Nanobody variants against a Marinomonas SCP-2 family sterol carrier protein

This page follows a nanobody (VHH) of 124 residues through successive rounds of edits against an SCP-2 family sterol carrier protein from Marinomonas. Each variant was built on the working design, meaning the best design up to that point. All structures and outcomes here are computed predictions; nothing was measured in an assay.

Target sequence: MSEAKAVFESMLARFDADEADDMEAVFQFDLDDDSNYHLSINEGKCAMAEGEHDDPTVTLSMDLDTLKDVMSGELDGMAAFMQGKIRADGDIMLATKLTQIFPQ

Starting design: EVQLVESGGGLVRAGGSLRLSCAASLRIPGIIGYMLGWFRQDPGKEREFVAAISADGSSTSYPDSVKGRFTISKDNARNAVYLQMNNLKPEDTAVYYCAVRLVLRRPGQQVHYWGQGTQVTVSS

Numbering is sequential along each chain as shown, not an antibody scheme.

The site on the target was largely greasy. Met78, Ala79, Phe81, Met82 and Gln83 lay on one helical stretch, and Ile92, Met93 and Thr96 on another. Arg87, Ala88 and Asp89 formed a strand, with Asp76, Gly84, Ile86 and Gly90 in loops. In the starting model, the binder's CDR1 placed Ile32 on the target's Gly90 and Met35 among Met78, Phe81 and Met82. Framework residues Phe39 and Phe49 covered Met82 and Gln83. In CDR2, Ser59 and Ser61 sat on Met78, and Ser61 also hydrogen-bonded to Asp76. In CDR3, Val103 lay against Phe81 and Ile92, while the side chains of Arg101, Gln110 and His112 hydrogen-bonded to target backbone.

1. The edits were Ser54Ala in CDR2 and Arg106Leu and Gln109Pro in CDR3. Ser54 had only grazed the target's Met78, and the other two had no steady contact. The Ser54Ala, Arg106Leu, Gln109Pro mutant should bind the target more avidly than the starting design, by prediction, so it became the working design. Ala54 now rested on Met93 and Arg101 also reached Met82, though Val103 lost Phe81. A small apolar side chain probably suits Met93 better than a hydroxyl, but the three edits were not separated.

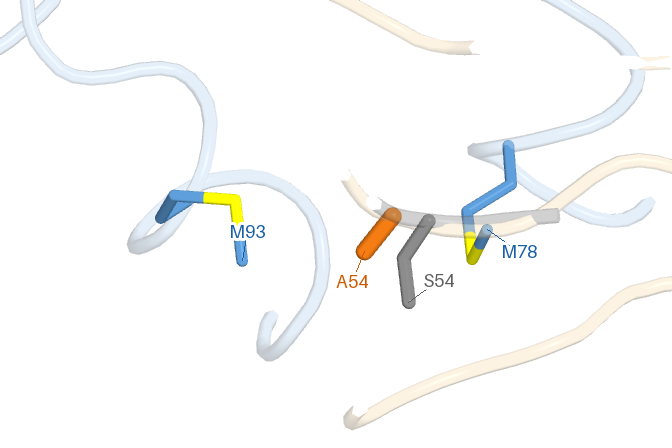
Close-up of Ser54Ala with the target's Met78 and Met93; the old side chain is gray, the new one orange and the target's residues blue. The close-ups each come from a single predicted structure, whose polar contacts are dashed; the discussion ignores those that don't recur across predictions.

2. This variant combined Met35Ile in CDR1 with Ala52Trp, Ser59Phe and Ser61Leu in CDR2. Met35 had sat among Met78, Phe81 and Met82, Ala52 had brushed Met78 and Met82, Ser59 had lain on Met78, and Ser61 had bonded to Asp76 while touching Met78. Introduced into this binder, the four edits were predicted to be a severe setback for binding, and the working design stayed as it was. The model gave no dependable placement, so no new contacts can be read. One likely factor is bulk, since Trp and Phe replaced much smaller residues.

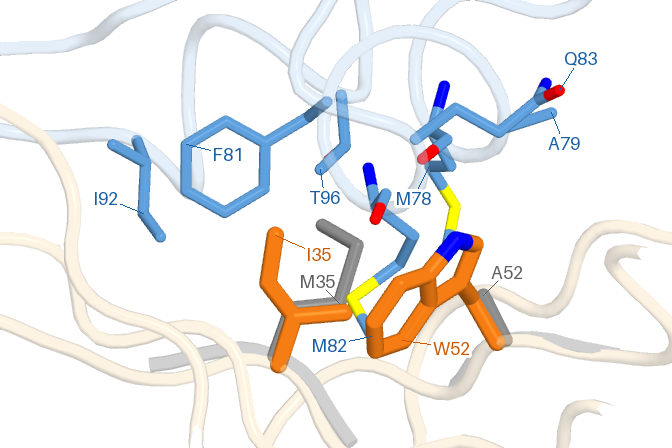
Close-up of Met35Ile and Ala52Trp, with the variant laid onto the earlier design's pose, near the target's Met78, Ala79, Phe81, Met82, Gln83, Ile92 and Thr96.

3. The edits were Ile53Arg, Ser59Ala and Ser61Asp in CDR2 and Leu104Gly in CDR3. Ile53 had grazed Met78, Ser59 had lain on it, Ser61 had held Asp76 and Met78, and Leu104 had skimmed Asp89. Predicted outcome of the four edits together: they strongly destabilize the complex with the target. The working design was kept. Again no reliable pose emerged. Asp61 would bring a second negative charge towards the target's Asp76, and that repulsion may have contributed.

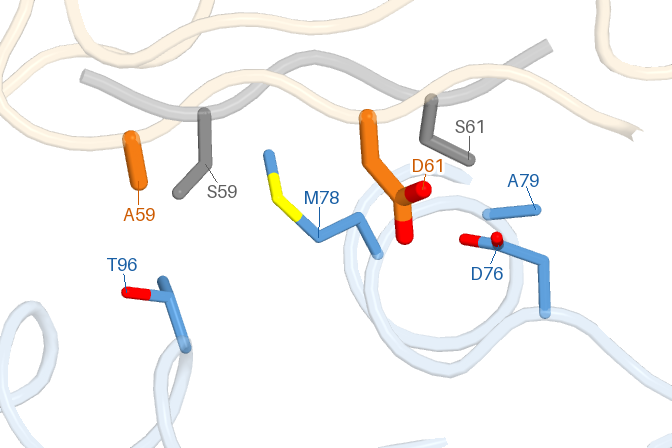
Close-up of Ser61Asp and Ser59Ala with the target's Asp76, Met78, Ala79 and Thr96.

4. This variant carried Ala54Asp and Thr60Leu in CDR2 and Ala99Met and Val103Ile in CDR3. Ala54 had rested on Met93 and Val103 on Ile92, while Thr60 and Ala99 had made slight contact with Met78 and Met82 respectively. Bottom line on the combination: much poorer predicted binding, with the working design unchanged. Asp54 lost Met93 and only grazed Met78. Met99 gained a firmer hold on Met82, and Ile103 stayed on Ile92. Elsewhere, Ile32 came off Gly90, and Arg101 and His112 each lost a backbone hydrogen bond. A charged side chain at 54 is probably a poor match for greasy Met93.

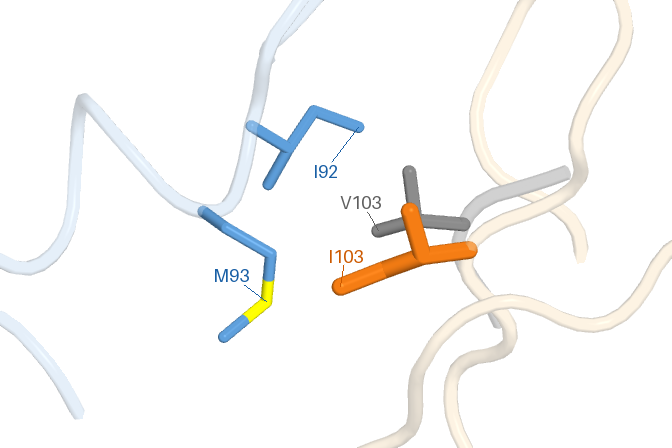
Close-up of Val103Ile, with the old binder laid onto the new pose, near the target's Ile92 and Met93.

5. The edits were Asp56Gln and Ser61Thr in CDR2 and Ala99Lys in CDR3. Asp56 had lain against Met93, Ser61 had bonded to Asp76 and touched Met78, and Ala99 had skimmed Met82. When introduced into this binder, the three edits were predicted to impair binding to the target badly, so the working design stood. Thr61 touched Asp76, Met78 and Ala79 but no longer hydrogen-bonded to Asp76. Gln56 nearly lost Met93. Lys99 gained a hydrogen bond to the backbone of Met82, yet Ile32, Ala54 and Arg101 each gave up a contact. The extra methyl on Thr61 may have disturbed the fit that allowed serine its hydrogen bond.

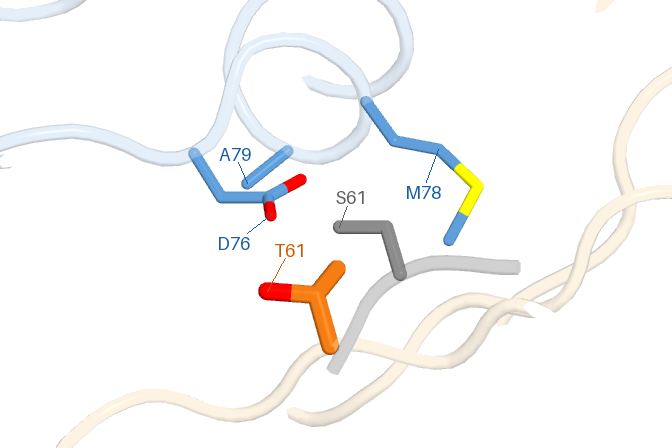
Close-up of Ser61Thr with the target's Asp76, Met78 and Ala79.

6. This variant joined Gly37Val in CDR1, Ser61Leu in CDR2 and Val103Tyr in CDR3. Gly37 had grazed Met82, Ser61 had held Asp76 and Met78, and Val103 had sat on Ile92. With these edits applied, contact with the target should weaken greatly, according to the prediction. The working design was retained. The model did not settle on a trustworthy pose. All three replacements were larger than the originals, and crowding is a plausible reason.

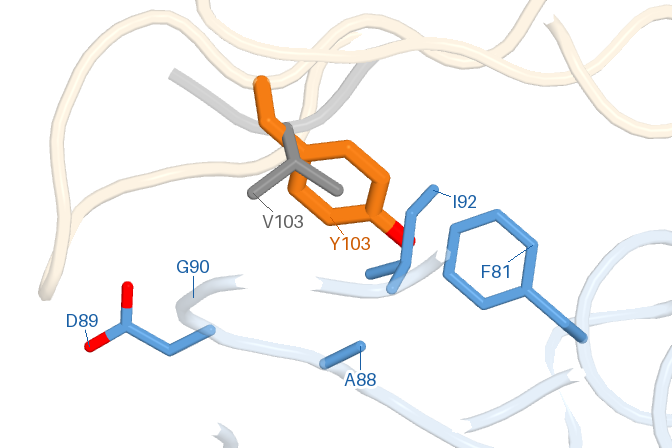
Close-up of Val103Tyr, with the variant laid onto the earlier design's pose, near the target's Phe81, Ala88, Asp89, Gly90 and Ile92.

7. The edits were Leu36Pro in CDR1, Ile53Lys in CDR2 and Leu104Ser in CDR3. All three original residues had been marginal: Leu36 near Met82, Ile53 near Met78 and Leu104 near Asp89. The Leu36Pro, Ile53Lys, Leu104Ser mutant should bind the target far less avidly than the working design, by prediction, and was not carried forward. The new residues also made only slight contacts. Val103 gained Met93 and His112 gained Met82, but Ile32, Ala54 and Ser59 lost their holds on Gly90, Met93 and Met78. Proline restricts the backbone, which may have disturbed the surrounding loop.

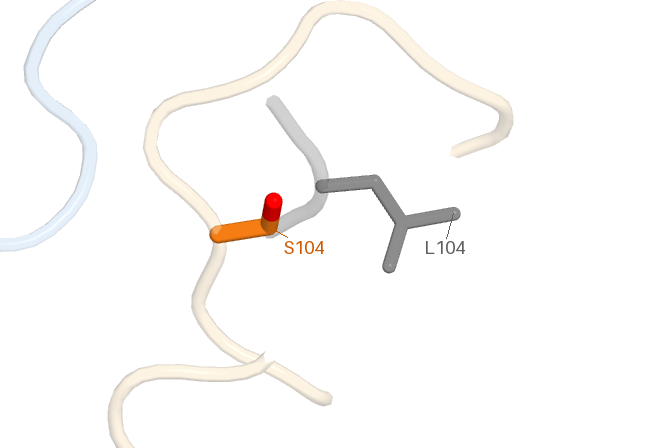
Close-up of Leu104Ser, with the old binder laid onto the new pose; no target residue lies close enough to be drawn.

8. This variant had Tyr34Leu in CDR1 and Val103Ile and His112Trp in CDR3. Tyr34 had brushed Ile92, Val103 had rested on the same residue, and the His112 side chain had hydrogen-bonded to the backbone of Met82. Introduced into this binder, the trio was predicted to be a large setback for binding, leaving the working design in place. No dependable pose was obtained. Trp is much bulkier than His, so position 112 may have been overfilled, though the edits cannot be told apart.

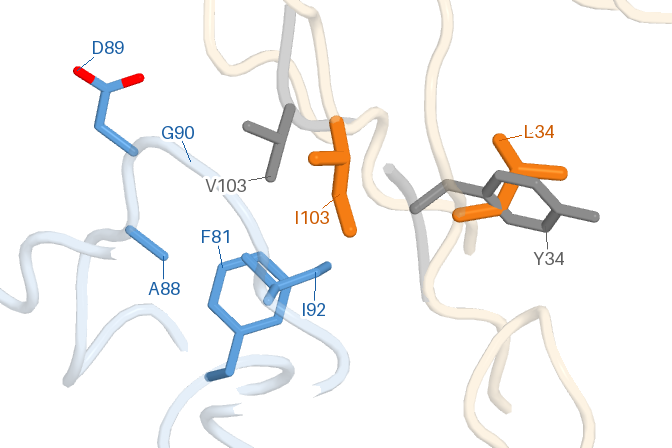
Close-up of Val103Ile and Tyr34Leu, with the variant laid onto the earlier design's pose, near the target's Phe81, Ala88, Asp89, Gly90 and Ile92.

9. The edits were Leu36Phe in CDR1 and Pro107Gly, Gly108Arg and Gln110Asn in CDR3. Leu36 had grazed Met82, Pro107 and Gly108 had no steady contact, and the Gln110 side chain had hydrogen-bonded to the backbone of Ala88. Predicted outcome of the four edits: they stabilize the complex with the target, and all were carried into the working design. Asn110 kept the bond to Ala88 and added contact with Phe81, which Val103 also regained. Gly107 skimmed Asp89. The shorter amide of Asn may fit closer to Phe81, but the share due to each edit is unknown.

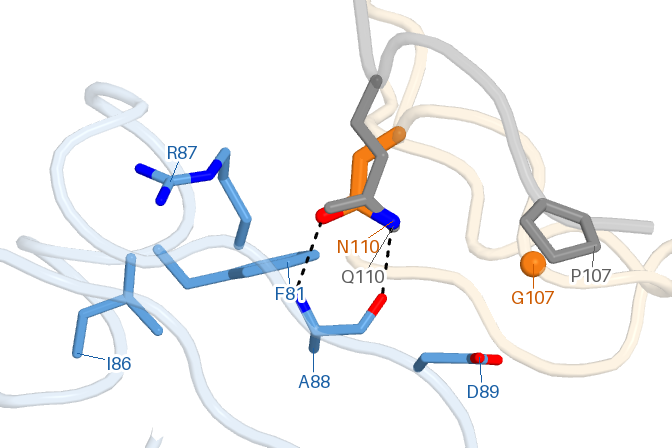
Close-up of Gln110Asn and Pro107Gly with the target's Phe81, Ile86, Arg87, Ala88 and Asp89.

10. This variant comprised Ala54Ser in CDR2 and Arg101Gly and Arg108Gly in CDR3. Ala54 had rested on Met93. Arg101 had hydrogen-bonded to the backbones of Phe81 and Ile86 and lain across Phe81 and Met82, while Arg108 had no steady contact. Bottom line on the three edits: poorer predicted binding, so the working design remained. Ser54 stayed on Met93, and Phe39, Ala52 and Ser61 gained contacts with Gln83, Met78 and Met78 respectively. Gly101 kept only traces of contact with Phe81 and Met82. Glycine has no side chain to replace arginine's hydrogen bonds, the likeliest reason for the loss.

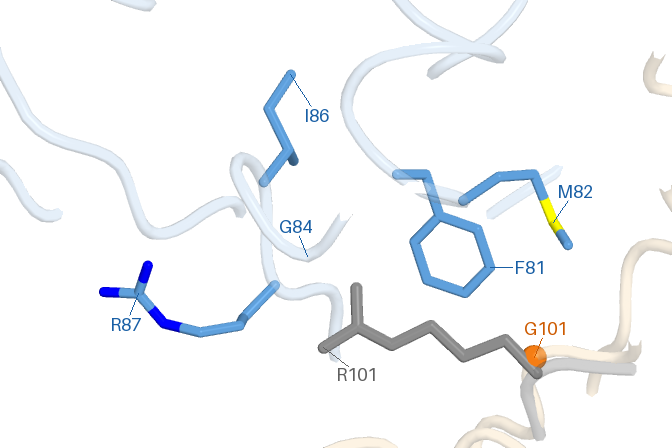
Close-up of Arg101Gly with the target's Phe81, Met82, Gly84, Ile86 and Arg87.

11. The edits were Met35Ala and Phe36Ala in CDR1 and Ala55Ile in CDR2. Met35 had sat among Met78, Phe81 and Met82, while Phe36 and Ala55 had made slight contact with Met82 and Met93. When introduced into this binder, these edits were predicted to impair binding to the target severely, and they were dropped. Ala35 kept Phe81 and Met82 but lost Met78. Ile55 gained Met93 just as Ala54 lost it, and Ser59 and Asn110 also gave up contacts. The smaller alanine at 35 probably filled the greasy site less well.

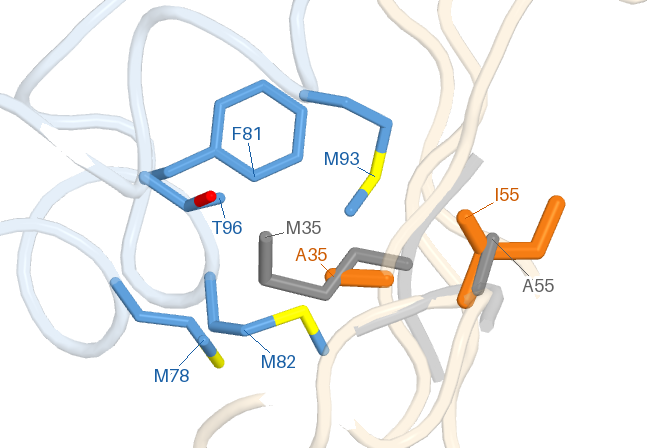
Close-up of Met35Ala and Ala55Ile with the target's Met78, Phe81, Met82, Met93 and Thr96.

12. This variant brought together Tyr34Asn and Met35Ile in CDR1 and His112Thr in CDR3. Tyr34 had grazed Ile92, Met35 had held Met78, Phe81 and Met82, and His112 had hydrogen-bonded to the backbone of Met82. With these edits applied, contact with the target should strengthen, according to the prediction, and the trio joined the working design. Ile35 kept all three contacts and added Ile92; Ala52 and Ser61 gained ground on Met78. Thr112 made no steady contact, and Arg101 lost its bond to Ile86. Ile35 is still bulky and greasy, which suits its neighbors, though its earlier failure in a different combination shows that context matters.

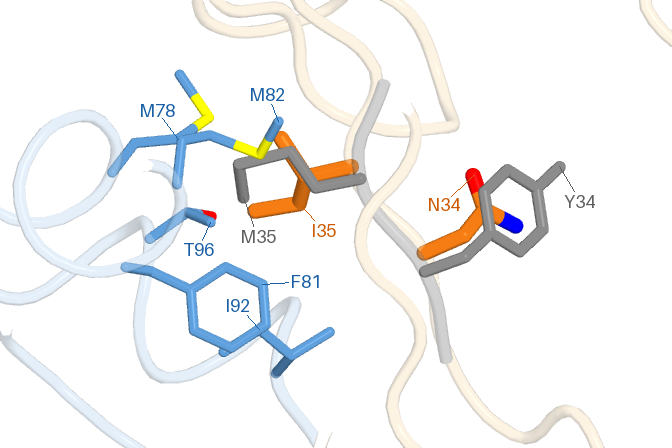
Close-up of Met35Ile and Tyr34Asn with the target's Met78, Phe81, Met82, Ile92 and Thr96.

13. The edits were Ile35Ser and Phe36Leu in CDR1 and Asn110Gln in CDR3. Ile35 had touched Met78, Phe81, Met82 and Ile92, Phe36 had grazed Met82, and Asn110 had sat on Phe81 while bonding to the backbone of Ala88. The Ile35Ser, Phe36Leu, Asn110Gln mutant should bind the target far less avidly than the working design, by prediction, which therefore stayed. Ser35 kept only Phe81. Gln110 retained the bond to Ala88 but exchanged Phe81 for Arg87 and Ala88. New backbone bonds from Arg101 and Thr112 did not offset the loss. A small polar serine is probably ill suited to the methionines around position 35.

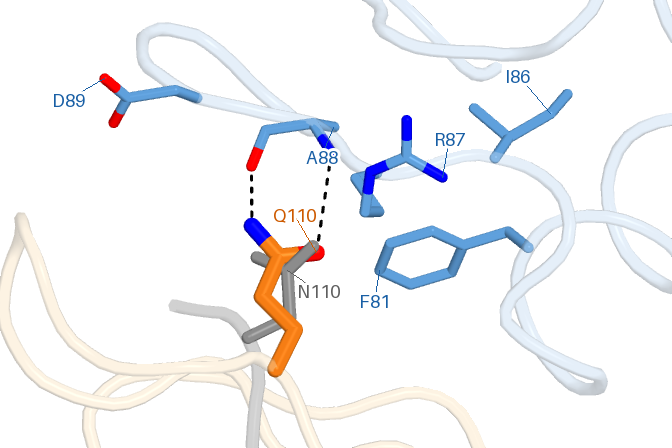
Close-up of Asn110Gln with the target's Phe81, Ile86, Arg87, Ala88 and Asp89.

14. This variant contained Ser61Phe in CDR2 and Arg101Met and Asn110Tyr in CDR3. Ser61 had bonded to Asp76 and touched Met78, Arg101 had bonded to the backbone of Phe81 while covering Phe81 and Met82, and Asn110 had held Phe81 and the backbone of Ala88. Introduced into this binder, the three edits were predicted to be a major setback for binding, so none was kept. The whole pose shifted. Phe61 kept Met78, Met101 kept Phe81 and Met82, and Tyr110 moved to Arg87, Ala88 and the backbones of Ile86 and Arg87. Phe61 and Met101 cannot make the hydrogen bonds of the side chains they replaced, a likely part of the cost.

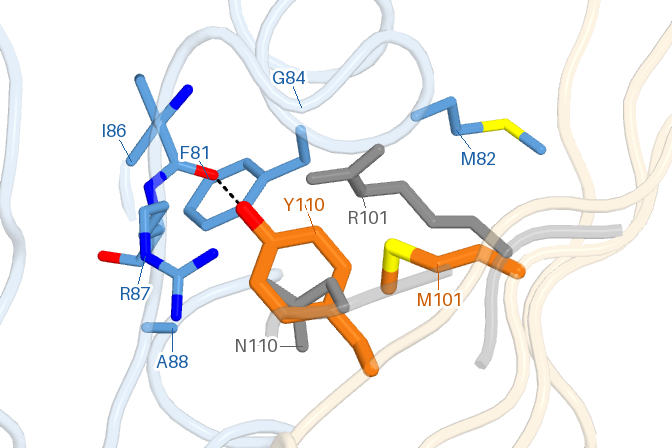
Close-up of Asn110Tyr and Arg101Met, with the old binder laid onto the new pose, near the target's Phe81, Met82, Gly84, Ile86, Arg87 and Ala88.

15. The edits were Ser59Arg in CDR2 and Arg101Asn and Gly107Tyr in CDR3. Ser59 had skimmed Met78, Arg101 had bonded to the backbone of Phe81 while covering Phe81 and Met82, and Gly107 had grazed Asp89. Predicted outcome of the trio: it strongly destabilizes the complex with the target, and the working design was unchanged. Arg59 hydrogen-bonded to Thr96, and Asn101 kept its bond to Phe81 and its contact with Met82. However, Phe49, Asp56 and Val103 lost contacts with Met82, Met93 and Phe81. Asn is shorter than Arg and probably covers less of this surface.

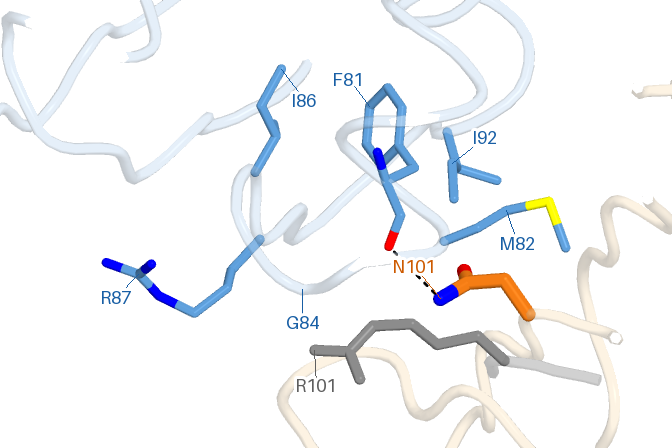
Close-up of Arg101Asn with the target's Phe81, Met82, Gly84, Ile86, Arg87 and Ile92.

16. This variant combined Asn34Ile in CDR1 with Asp56Ser and Thr60Ile in CDR2. Asn34 had brushed Ile92, Asp56 had lain against Met93, and Thr60 had grazed Met78. Bottom line on the three edits: much poorer predicted binding, and the working design was kept. Ser56 still sat on Met93 and Ile60 still skimmed Met78, while Ile34 had no steady contact. Asn110 gained Ala88, and Val103 lost Asp89. These modest changes do not explain so large a predicted drop.

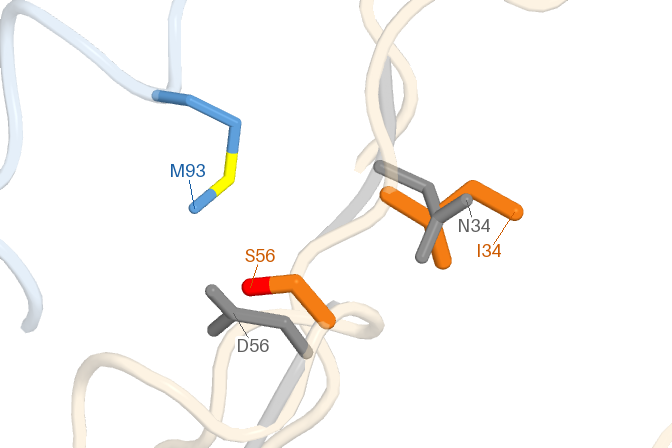
Close-up of Asp56Ser and Asn34Ile with the target's Met93.

The best design overall was the one reached with Tyr34Asn, Met35Ile and His112Thr, added to the earlier accepted edits. It was predicted to bind far better than the starting design, with a confidently modelled interface.

Final design: EVQLVESGGGLVRAGGSLRLSCAASLRIPGIIGNIFGWFRQDPGKEREFVAAIAADGSSTSYPDSVKGRFTISKDNARNAVYLQMNNLKPEDTAVYYCAVRLVLRLGRPNVTYWGQGTQVTVSS

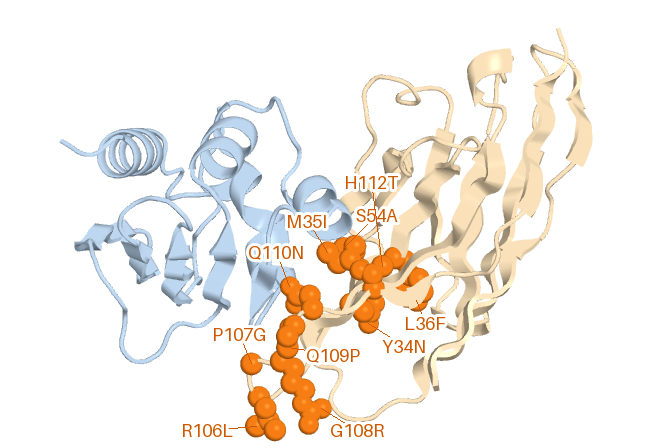
The whole final complex, with the target pale blue, the binder pale orange and the side chains that differ from the start shown as orange spheres.

What this target wants from a binder, as far as the predictions go, is a greasy center with a few well-placed polar groups. Position 35 carried much of that center. Met and Ile both served there among Met78, Phe81 and Met82, whereas the variants with Ala or Ser fared much worse. Phe39 and Phe49 of the framework completed the cover over Met82 and Gln83 and were never edited. Val103 is best left alone: the Ile and Tyr variants all did far worse, though always alongside other edits.

The polar positions were more exacting. Ser61 paired a hydrogen bond to Asp76 with contact on Met78, and no variant with Thr, Leu, Phe or Asp there was favored. Arg101 combined a bond to the backbone of Phe81 with broad cover, which Gly, Met and Asn did not fully reproduce. Asn110 was favored over Gln in both directions of exchange, and Tyr did poorly, but other edits came along each time. The hydrogen bond from His112 seemed dispensable, since Thr was accepted without it.

Near Met93, the predictions favor a small, uncharged residue at 54, with Ala the best seen, and keeping Asp56. They advise against large side chains at 52, a negative charge at 61 beside Asp76, and proline at 36. These cautions come from bundled edits, so each is a lead to test singly rather than a settled rule.